The target is a DUF3224 family protein from Nitrososphaerota, or possibly one domain of it.

Target sequence: MRVISVEEGRPKIEATILQSGLLRGIEVTNIVTYSSIPREQGGAIYTEGKGVIMTKNSDDNNETATWTGQGIAHYSGQTRRDVGSIFCRTSSNGKLAFLNNMVGVFEYESEEHGTSKGKIWEWK

Starting binder sequence: SAILIKPDLVKSAIEDAGGPAGKKLRKTAKEMIAKAKKKIKKNGPDEIDEEIIEYLEEVLKEMDEAAQ

Every structure and binding outcome described here is a computational prediction, not a measurement.

## Design 1

Q: The starting binder is the parent sequence. Its loop residues Ser1 and Asp46 graze target Trp121/Glu122 and Ser91, respectively. What follows from mutating serine 1 to tyrosine and aspartate 46 to tryptophan?

A: Predicted affinity decreases, so both are dropped. Tyr1 hydrogen-bonds to target Arg24 and Trp46 rests against target Ser91, gains that leave the decline unexplained.

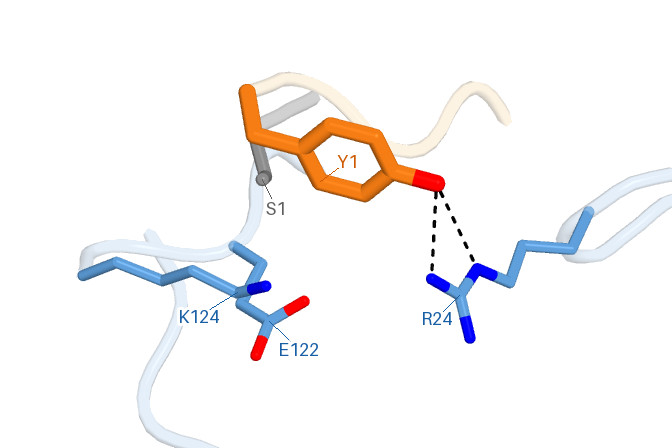
Serine 1 to tyrosine near target Arg24 and Glu122, with the old side chain gray, the new orange and target residues blue. In every panel, a dashed line is a polar contact in that particular model; only those that persist from model to model count as bonds in the text.

## Design 2

Q: Binder Ile14 brushes target Arg2 and Thr16, while Leu25, in the first helix, covers target Thr16, Ile17, Leu18 and Ile31. How do isoleucine 14 to threonine and leucine 25 to tyrosine fare?

A: They are predicted to be tolerated, and the parent sequence stays. Thr14 remains peripheral. Tyr25 covers less of the patch but hydrogen-bonds to target Leu18's backbone, perhaps compensating.

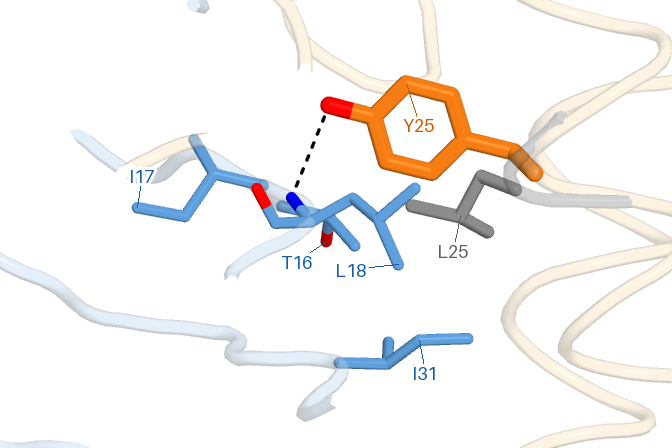
Leucine 25 to tyrosine, with target Thr16, Ile17, Leu18 and Ile31.

## Design 3

Q: Binder Glu47 forms a salt bridge with target Arg89, Leu56 contacts target Ile31 and Val52, and Ser1 and Val59 touch only lightly. What about serine 1 to isoleucine, glutamate 47 to aspartate, leucine 56 to phenylalanine and valine 59 to leucine?

A: Predicted affinity is far lower, and none is kept. Phe56 retains leucine's partners and Leu59 reaches target Thr16, but the salt bridge goes and binder Thr28 leaves target Leu18 and Ile31. Extra bulk may displace the first helix.

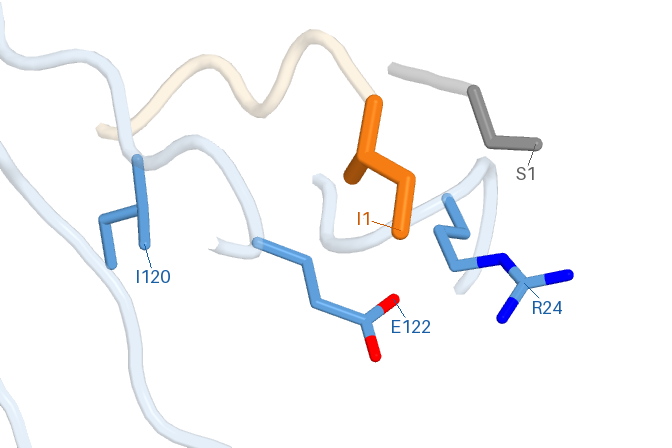
Serine 1 to isoleucine near target Arg24, with the old binder overlaid on the new pose.

## Design 4

Q: Binder Glu15 lies against target Met1 and hydrogen-bonds to its backbone. Does glutamate 15 to phenylalanine matter, alongside serine 1 to asparagine at the loosely touching terminus?

A: Predicted affinity hardly moves, leaving the parent sequence in place. Phe15 finds no lasting partner, while Asn1 makes a backbone hydrogen bond with target Glu122, possibly an even trade.

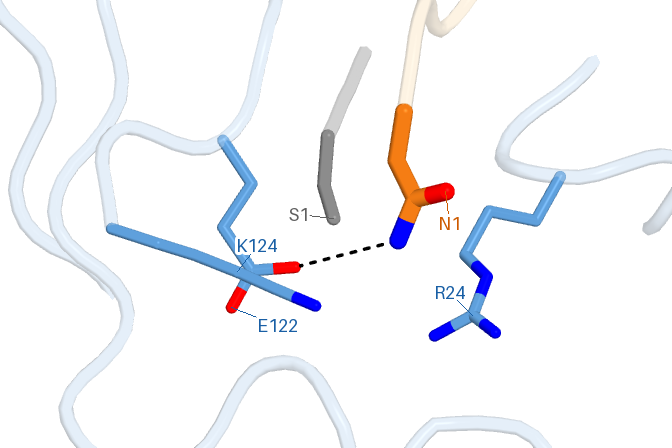
Serine 1 to asparagine, with target Arg24, Glu122 and Lys124.

## Design 5

Q: Binder Leu4, in the strand, leans on target Lys119. What happens with leucine 4 to valine plus glutamate 47 to aspartate, which shortens target Arg89's partner?

A: The pair is predicted to be tolerated but is not adopted. Val4 only skims the target and Asp47 loses the salt bridge, suggesting that neither original contact is essential.

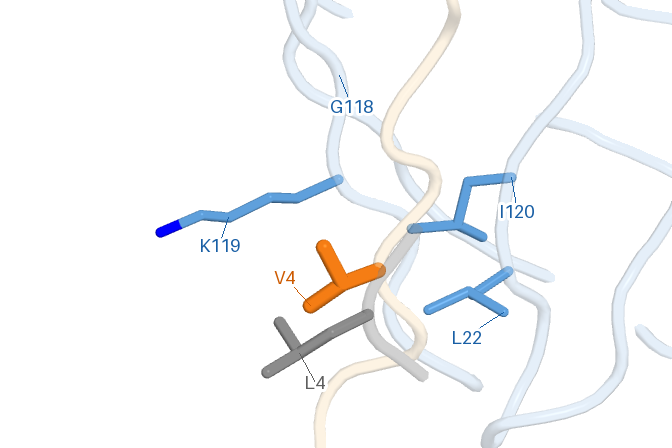
Leucine 4 to valine, with target Leu22, Gly118, Lys119 and Ile120.

## Design 6

Q: Binder Val10, in a loop, contacts target Ile17 and Leu18; Ile48, in the second helix, contacts target Arg89, Thr90 and Ser91. What do valine 10 to glutamine and isoleucine 48 to asparagine do?

A: Predicted affinity is about the same, so the parent sequence stands. Gln10 turns to target Gly114, and Asn48 hydrogen-bonds to target Thr66. This polar surface apparently accepts an amide.

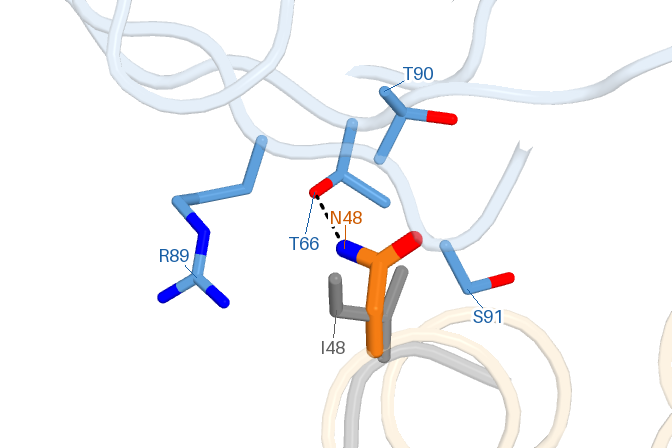
Isoleucine 48 to asparagine, with target Thr66, Arg89, Thr90 and Ser91.

## Design 7

Q: Binder Lys35 hydrogen-bonds to target Asp60's backbone, Ile48 sits by target Arg89, and Lys6 and Ala29 graze target Ser20 and Ile31, respectively. What results from lysine 6 to serine, alanine 29 to tyrosine, lysine 35 to glutamate and isoleucine 48 to serine?

A: The set is predicted to be very damaging and is discarded. Ser48 gains hydrogen bonds and Tyr29 meets target Ile31, but Glu35 disengages and binder Ala13 loses its backbone bond to target Thr16. Repulsion from target Asp60 or crowding by the tyrosine could be responsible.

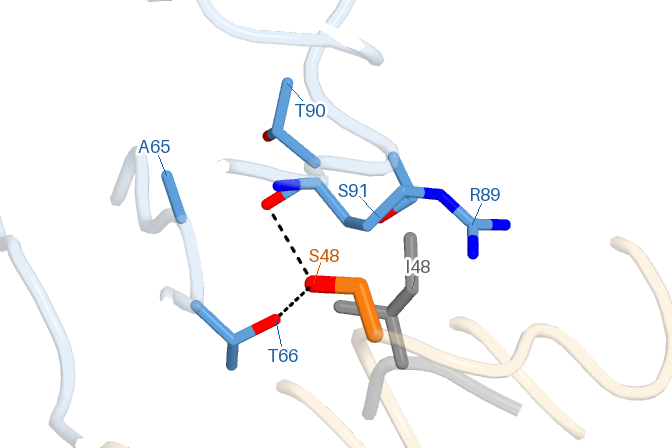
Isoleucine 48 to serine, with target Thr66, Arg89, Thr90 and Ser91.

## Design 8

Q: Binder Val10 rests on target Ile17 and Leu18, while Ser12 skims target Met1 and Ala15 through Ile17. How do valine 10 to proline and serine 12 to aspartate affect the loop?

A: Predicted affinity increases, and this becomes the parent sequence. Asp12 hydrogen-bonds to target Thr16's backbone and replaces binder Glu62 as target Arg2's salt-bridge partner. Binder Ile14 and Glu15 also close around that arginine. Pro10 makes little contact but may stiffen the loop; the two contributions cannot be separated.

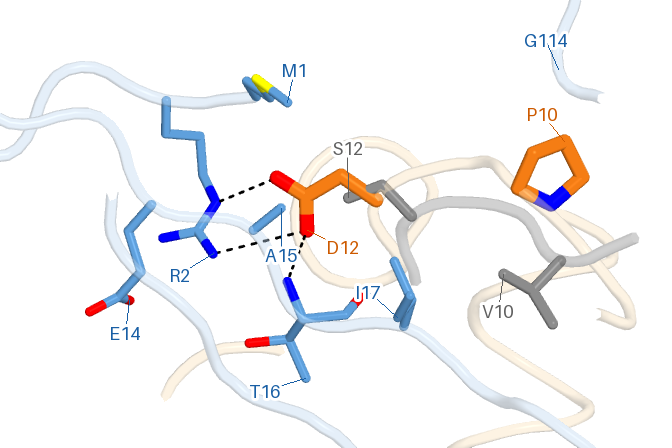
Serine 12 to aspartate and valine 10 to proline, with target Arg2, Thr16 and Ile17.

## Design 9

Q: Binder Asp12 now pairs with target Arg2, and Ile48 still contacts target Arg89 through Ser91. What about aspartate 12 to lysine with isoleucine 48 to leucine?

A: This design is predicted to bind more weakly and is set aside. The pose shifts, Lys12 merely brushes target Thr16, and Leu48 loses target Ser91. A positive charge probably cannot hold the loop against an arginine.

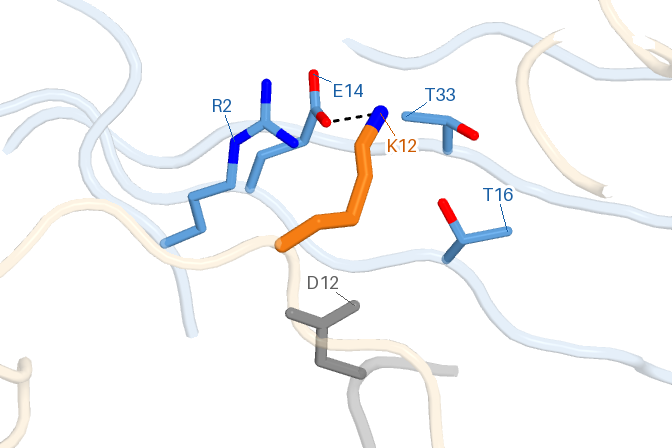
Aspartate 12 to lysine near target Arg2 and Thr16, with the old binder overlaid on the new pose.

## Design 10

Q: Binder Ala2 grazes target Ile120 and Trp121, and Ile3 contacts target Leu23 and Ile120. Do alanine 2 to valine and isoleucine 3 to leucine change anything?

A: Predicted affinity stays level, and neither carries forward. Val2 meets target Lys119 and Leu3 contacts target Leu22 and Leu23, so a similar aliphatic side chain seems to serve.

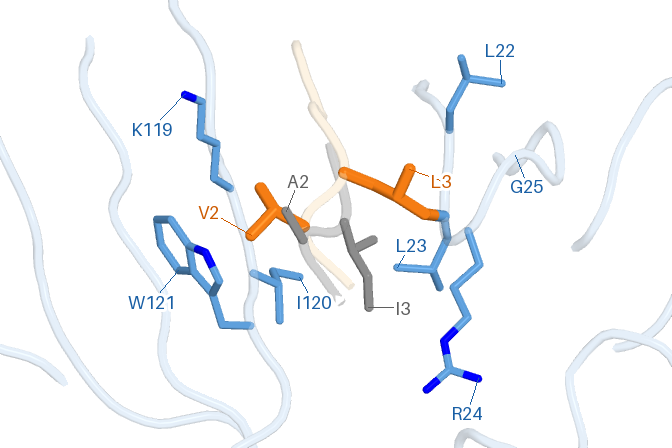
Isoleucine 3 to leucine and alanine 2 to valine, with target Leu22, Leu23 and Lys119.

## Design 11

Q: Binder Ile3 contacts target Leu23 and Ile120, Lys6 bonds backbone to backbone with target Ser20, Leu9 is free, and Asp12 holds target Arg2. What follows from isoleucine 3 to valine, lysine 6 to valine, leucine 9 to lysine and aspartate 12 to alanine?

A: They are predicted to diminish binding and are dropped. Val6 reaches target Gln19 and Tyr108, but its backbone bond is gone, Val3 loosens and Ala12 cannot form the salt bridge. Any of these losses could contribute.

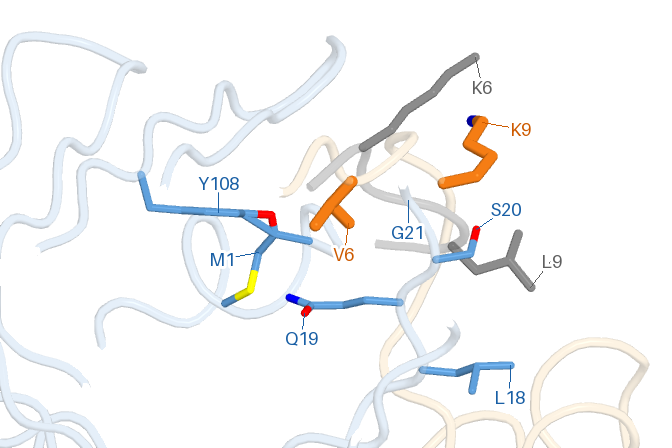
Lysine 6 to valine and leucine 9 to lysine, with target Gln19, Ser20 and Tyr108.

## Design 12

Q: Binder Met32 spans target Thr29, Ile31, Val52 and Met54, Lys38 has no steady partner, and Asp12 and Ile48 engage target Arg2 and Arg89, respectively. How do aspartate 12 to leucine, methionine 32 to valine, lysine 38 to leucine and isoleucine 48 to alanine fare?

A: Predicted affinity decreases sharply, so the parent sequence remains. Leu12 turns to target Leu18, Val32 retains only target Met54, and Ala48 scarcely reaches the surface. Weakening the loop and both helices together probably explains the drop.

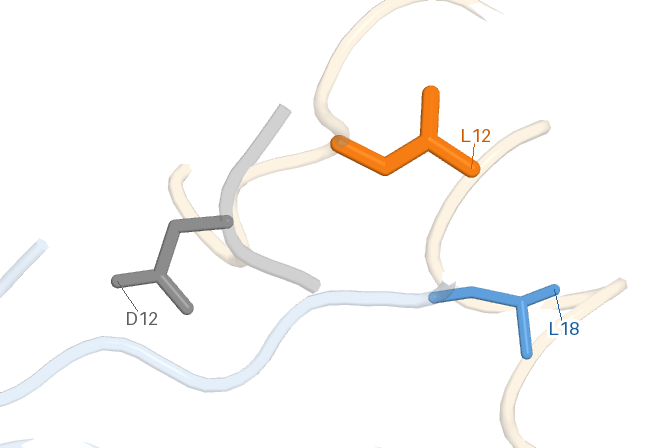
Aspartate 12 to leucine near target Leu18, with the old binder overlaid on the new pose.

## Design 13

Q: Binder Ile5 contacts target Gln19, Ala13 bonds to target Thr16's backbone, and Asp12 and Glu47 form their salt bridges. What results from isoleucine 5 to leucine, aspartate 12 to asparagine, alanine 13 to threonine and glutamate 47 to aspartate?

A: Predicted affinity is lower, and none is retained. Leu5 gains a backbone bond to target Gly118, and Asn12 and Thr13 both hydrogen-bond to target Thr16, but both salt bridges go. Since Asp47 is tolerated in design 5, the missing charge at position 12 is the likelier cause.

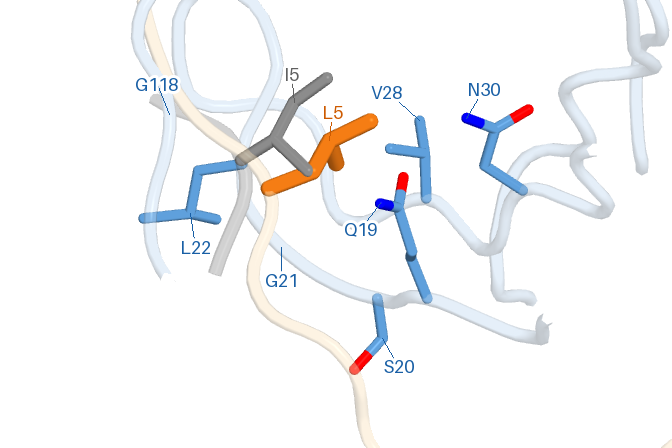
Isoleucine 5 to leucine, with target Gln19, Gly21, Asn30 and Gly118.

## Design 14

Q: Binder Leu4 pairs with target Leu22's backbone, Pro7 skims target Ser20, Tyr108 and Ser116, and Glu47 and Ile48 engage target Arg89. What about leucine 4 to glutamate, proline 7 to tyrosine, glutamate 47 to tyrosine and isoleucine 48 to tryptophan?

A: Together they are predicted to boost binding, giving a new parent sequence. Tyr7 lies against target Gln19, Gly21 and Val28 and bonds to target Ser116's backbone. Glu4 pairs with target Arg24's backbone, binder Ile3 reaches target Phe98 and Met102, Trp48 rests on target Arg89, and Tyr47 is free. Replacing proline supplies a backbone NH, plausibly improving strand pairing, though no mutation is tested alone.

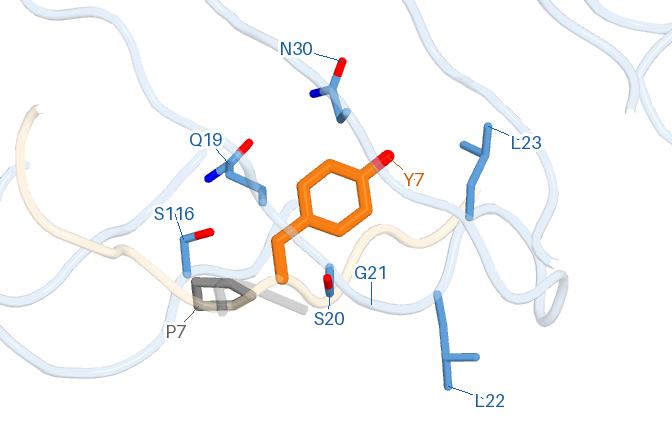
Proline 7 to tyrosine, with target Gln19, Gly21 and Ser116.

## Design 15

Q: Binder Asp8 hydrogen-bonds to target Gln19 and Ser20, Thr28 and Met32 flank target Ile31, and Trp48 contacts target Arg89. What do aspartate 8 to threonine, threonine 28 to phenylalanine, methionine 32 to tyrosine and tryptophan 48 to tyrosine do?

A: The design is predicted to bind much more weakly and is discarded. Tyr48 gains contacts, but Thr8 loses its hydrogen bonds, Phe28 and Tyr32 shift along the surface, and binder Leu25 leaves target Thr16 and Ile17. The rings may be too bulky for the first helix's seat.

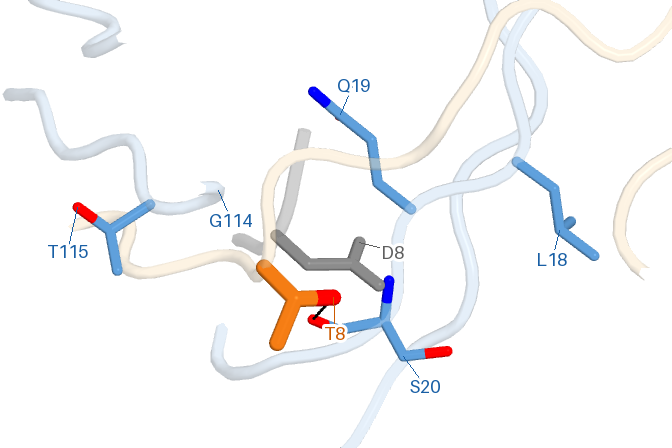
Aspartate 8 to threonine, with target Gln19, Ser20 and Gly114.

## Design 16

Q: Binder Ile5 contacts target Leu23 and pairs with target Gly118, while Asp8 bonds to target Gln19 and Ser20. How do isoleucine 5 to threonine and aspartate 8 to serine compare?

A: They are predicted to be tolerated, and the parent sequence stays. Thr5 trades packing for another hydrogen bond to target Gly118, and Ser8 preserves aspartate's bonds, suggesting that charge is unnecessary at position 8.

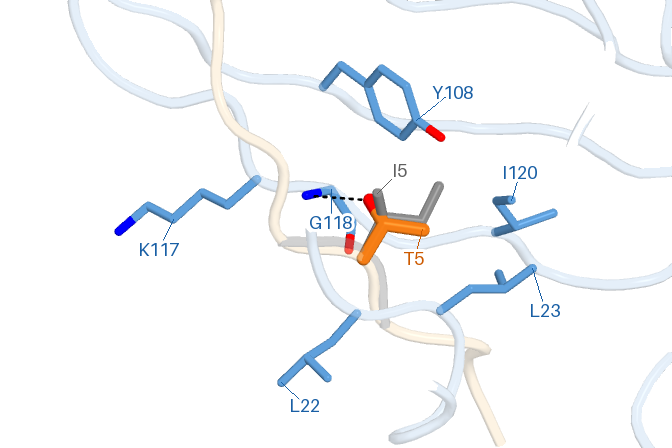
Isoleucine 5 to threonine, with target Leu23, Gly118 and Ile120.

## Design 17

Q: Binder Ile3 contacts target Arg24, Phe98 and Met102, Lys6 and Asp8 pair with target Leu22 and Ser20, respectively, and Glu15 contacts target Met1 and Arg2. What follows from isoleucine 3 to glycine, lysine 6 to histidine, aspartate 8 to threonine and glutamate 15 to isoleucine?

A: Predicted affinity is far lower, and all are dropped. The pose shifts and the strand slips, pairing Gly3, His6 and Thr8 with target Glu122, Arg24 and Leu22, while Ile15 disengages. Removing isoleucine's hydrophobic anchor may permit the slip.

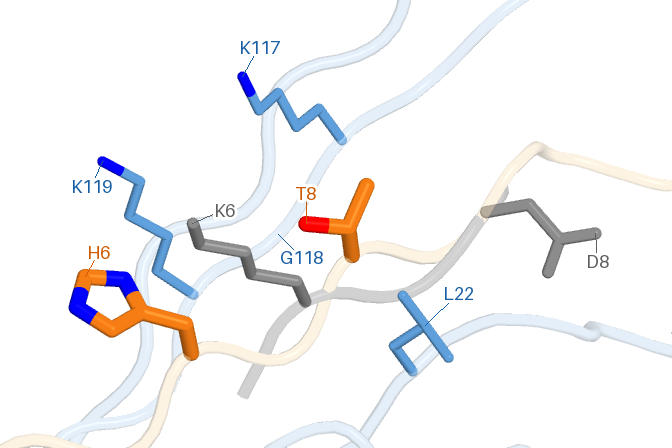
Aspartate 8 to threonine and lysine 6 to histidine near target Leu22 and Lys119, with the old binder overlaid on the new pose.

## What the predictions favor

Design 14, which includes design 8's mutations, is best overall, with a confidently modelled interface and far higher predicted affinity than the start.

Final binder sequence: SAIEIKYDLPKDAIEDAGGPAGKKLRKTAKEMIAKAKKKIKKNGPDYWDEEIIEYLEEVLKEMDEAAQ

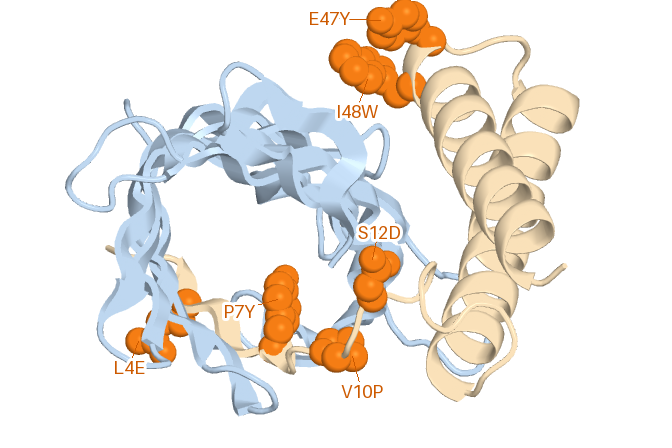
The final complex, with the target pale blue, the binder pale orange and side chains differing from the start as orange spheres.

The predictions favor a binder strand paired between target Ser20–Arg24 and Ser116–Ile120, with isoleucine or leucine at position 3, tyrosine rather than proline at 7, and aspartate or serine at 8. The following loop does best with Pro10 and with Asp12 facing target Arg2. Binder Leu25, Thr28, Met32, Ile52, Tyr55 and Leu56 cover the largely hydrophobic patch around target Leu18, Ile31 and Val52. Position 48 accommodates isoleucine, asparagine or tryptophan, and the salt bridge at 47 appears dispensable.

The warnings all come from combined mutations, so individual blame is uncertain. The predictions disfavor losing the negative charge at binder position 12, shrinking position 3, placing threonine at 8 or glutamate at 35, and adding aromatic bulk at 28, 29, 32 or 56.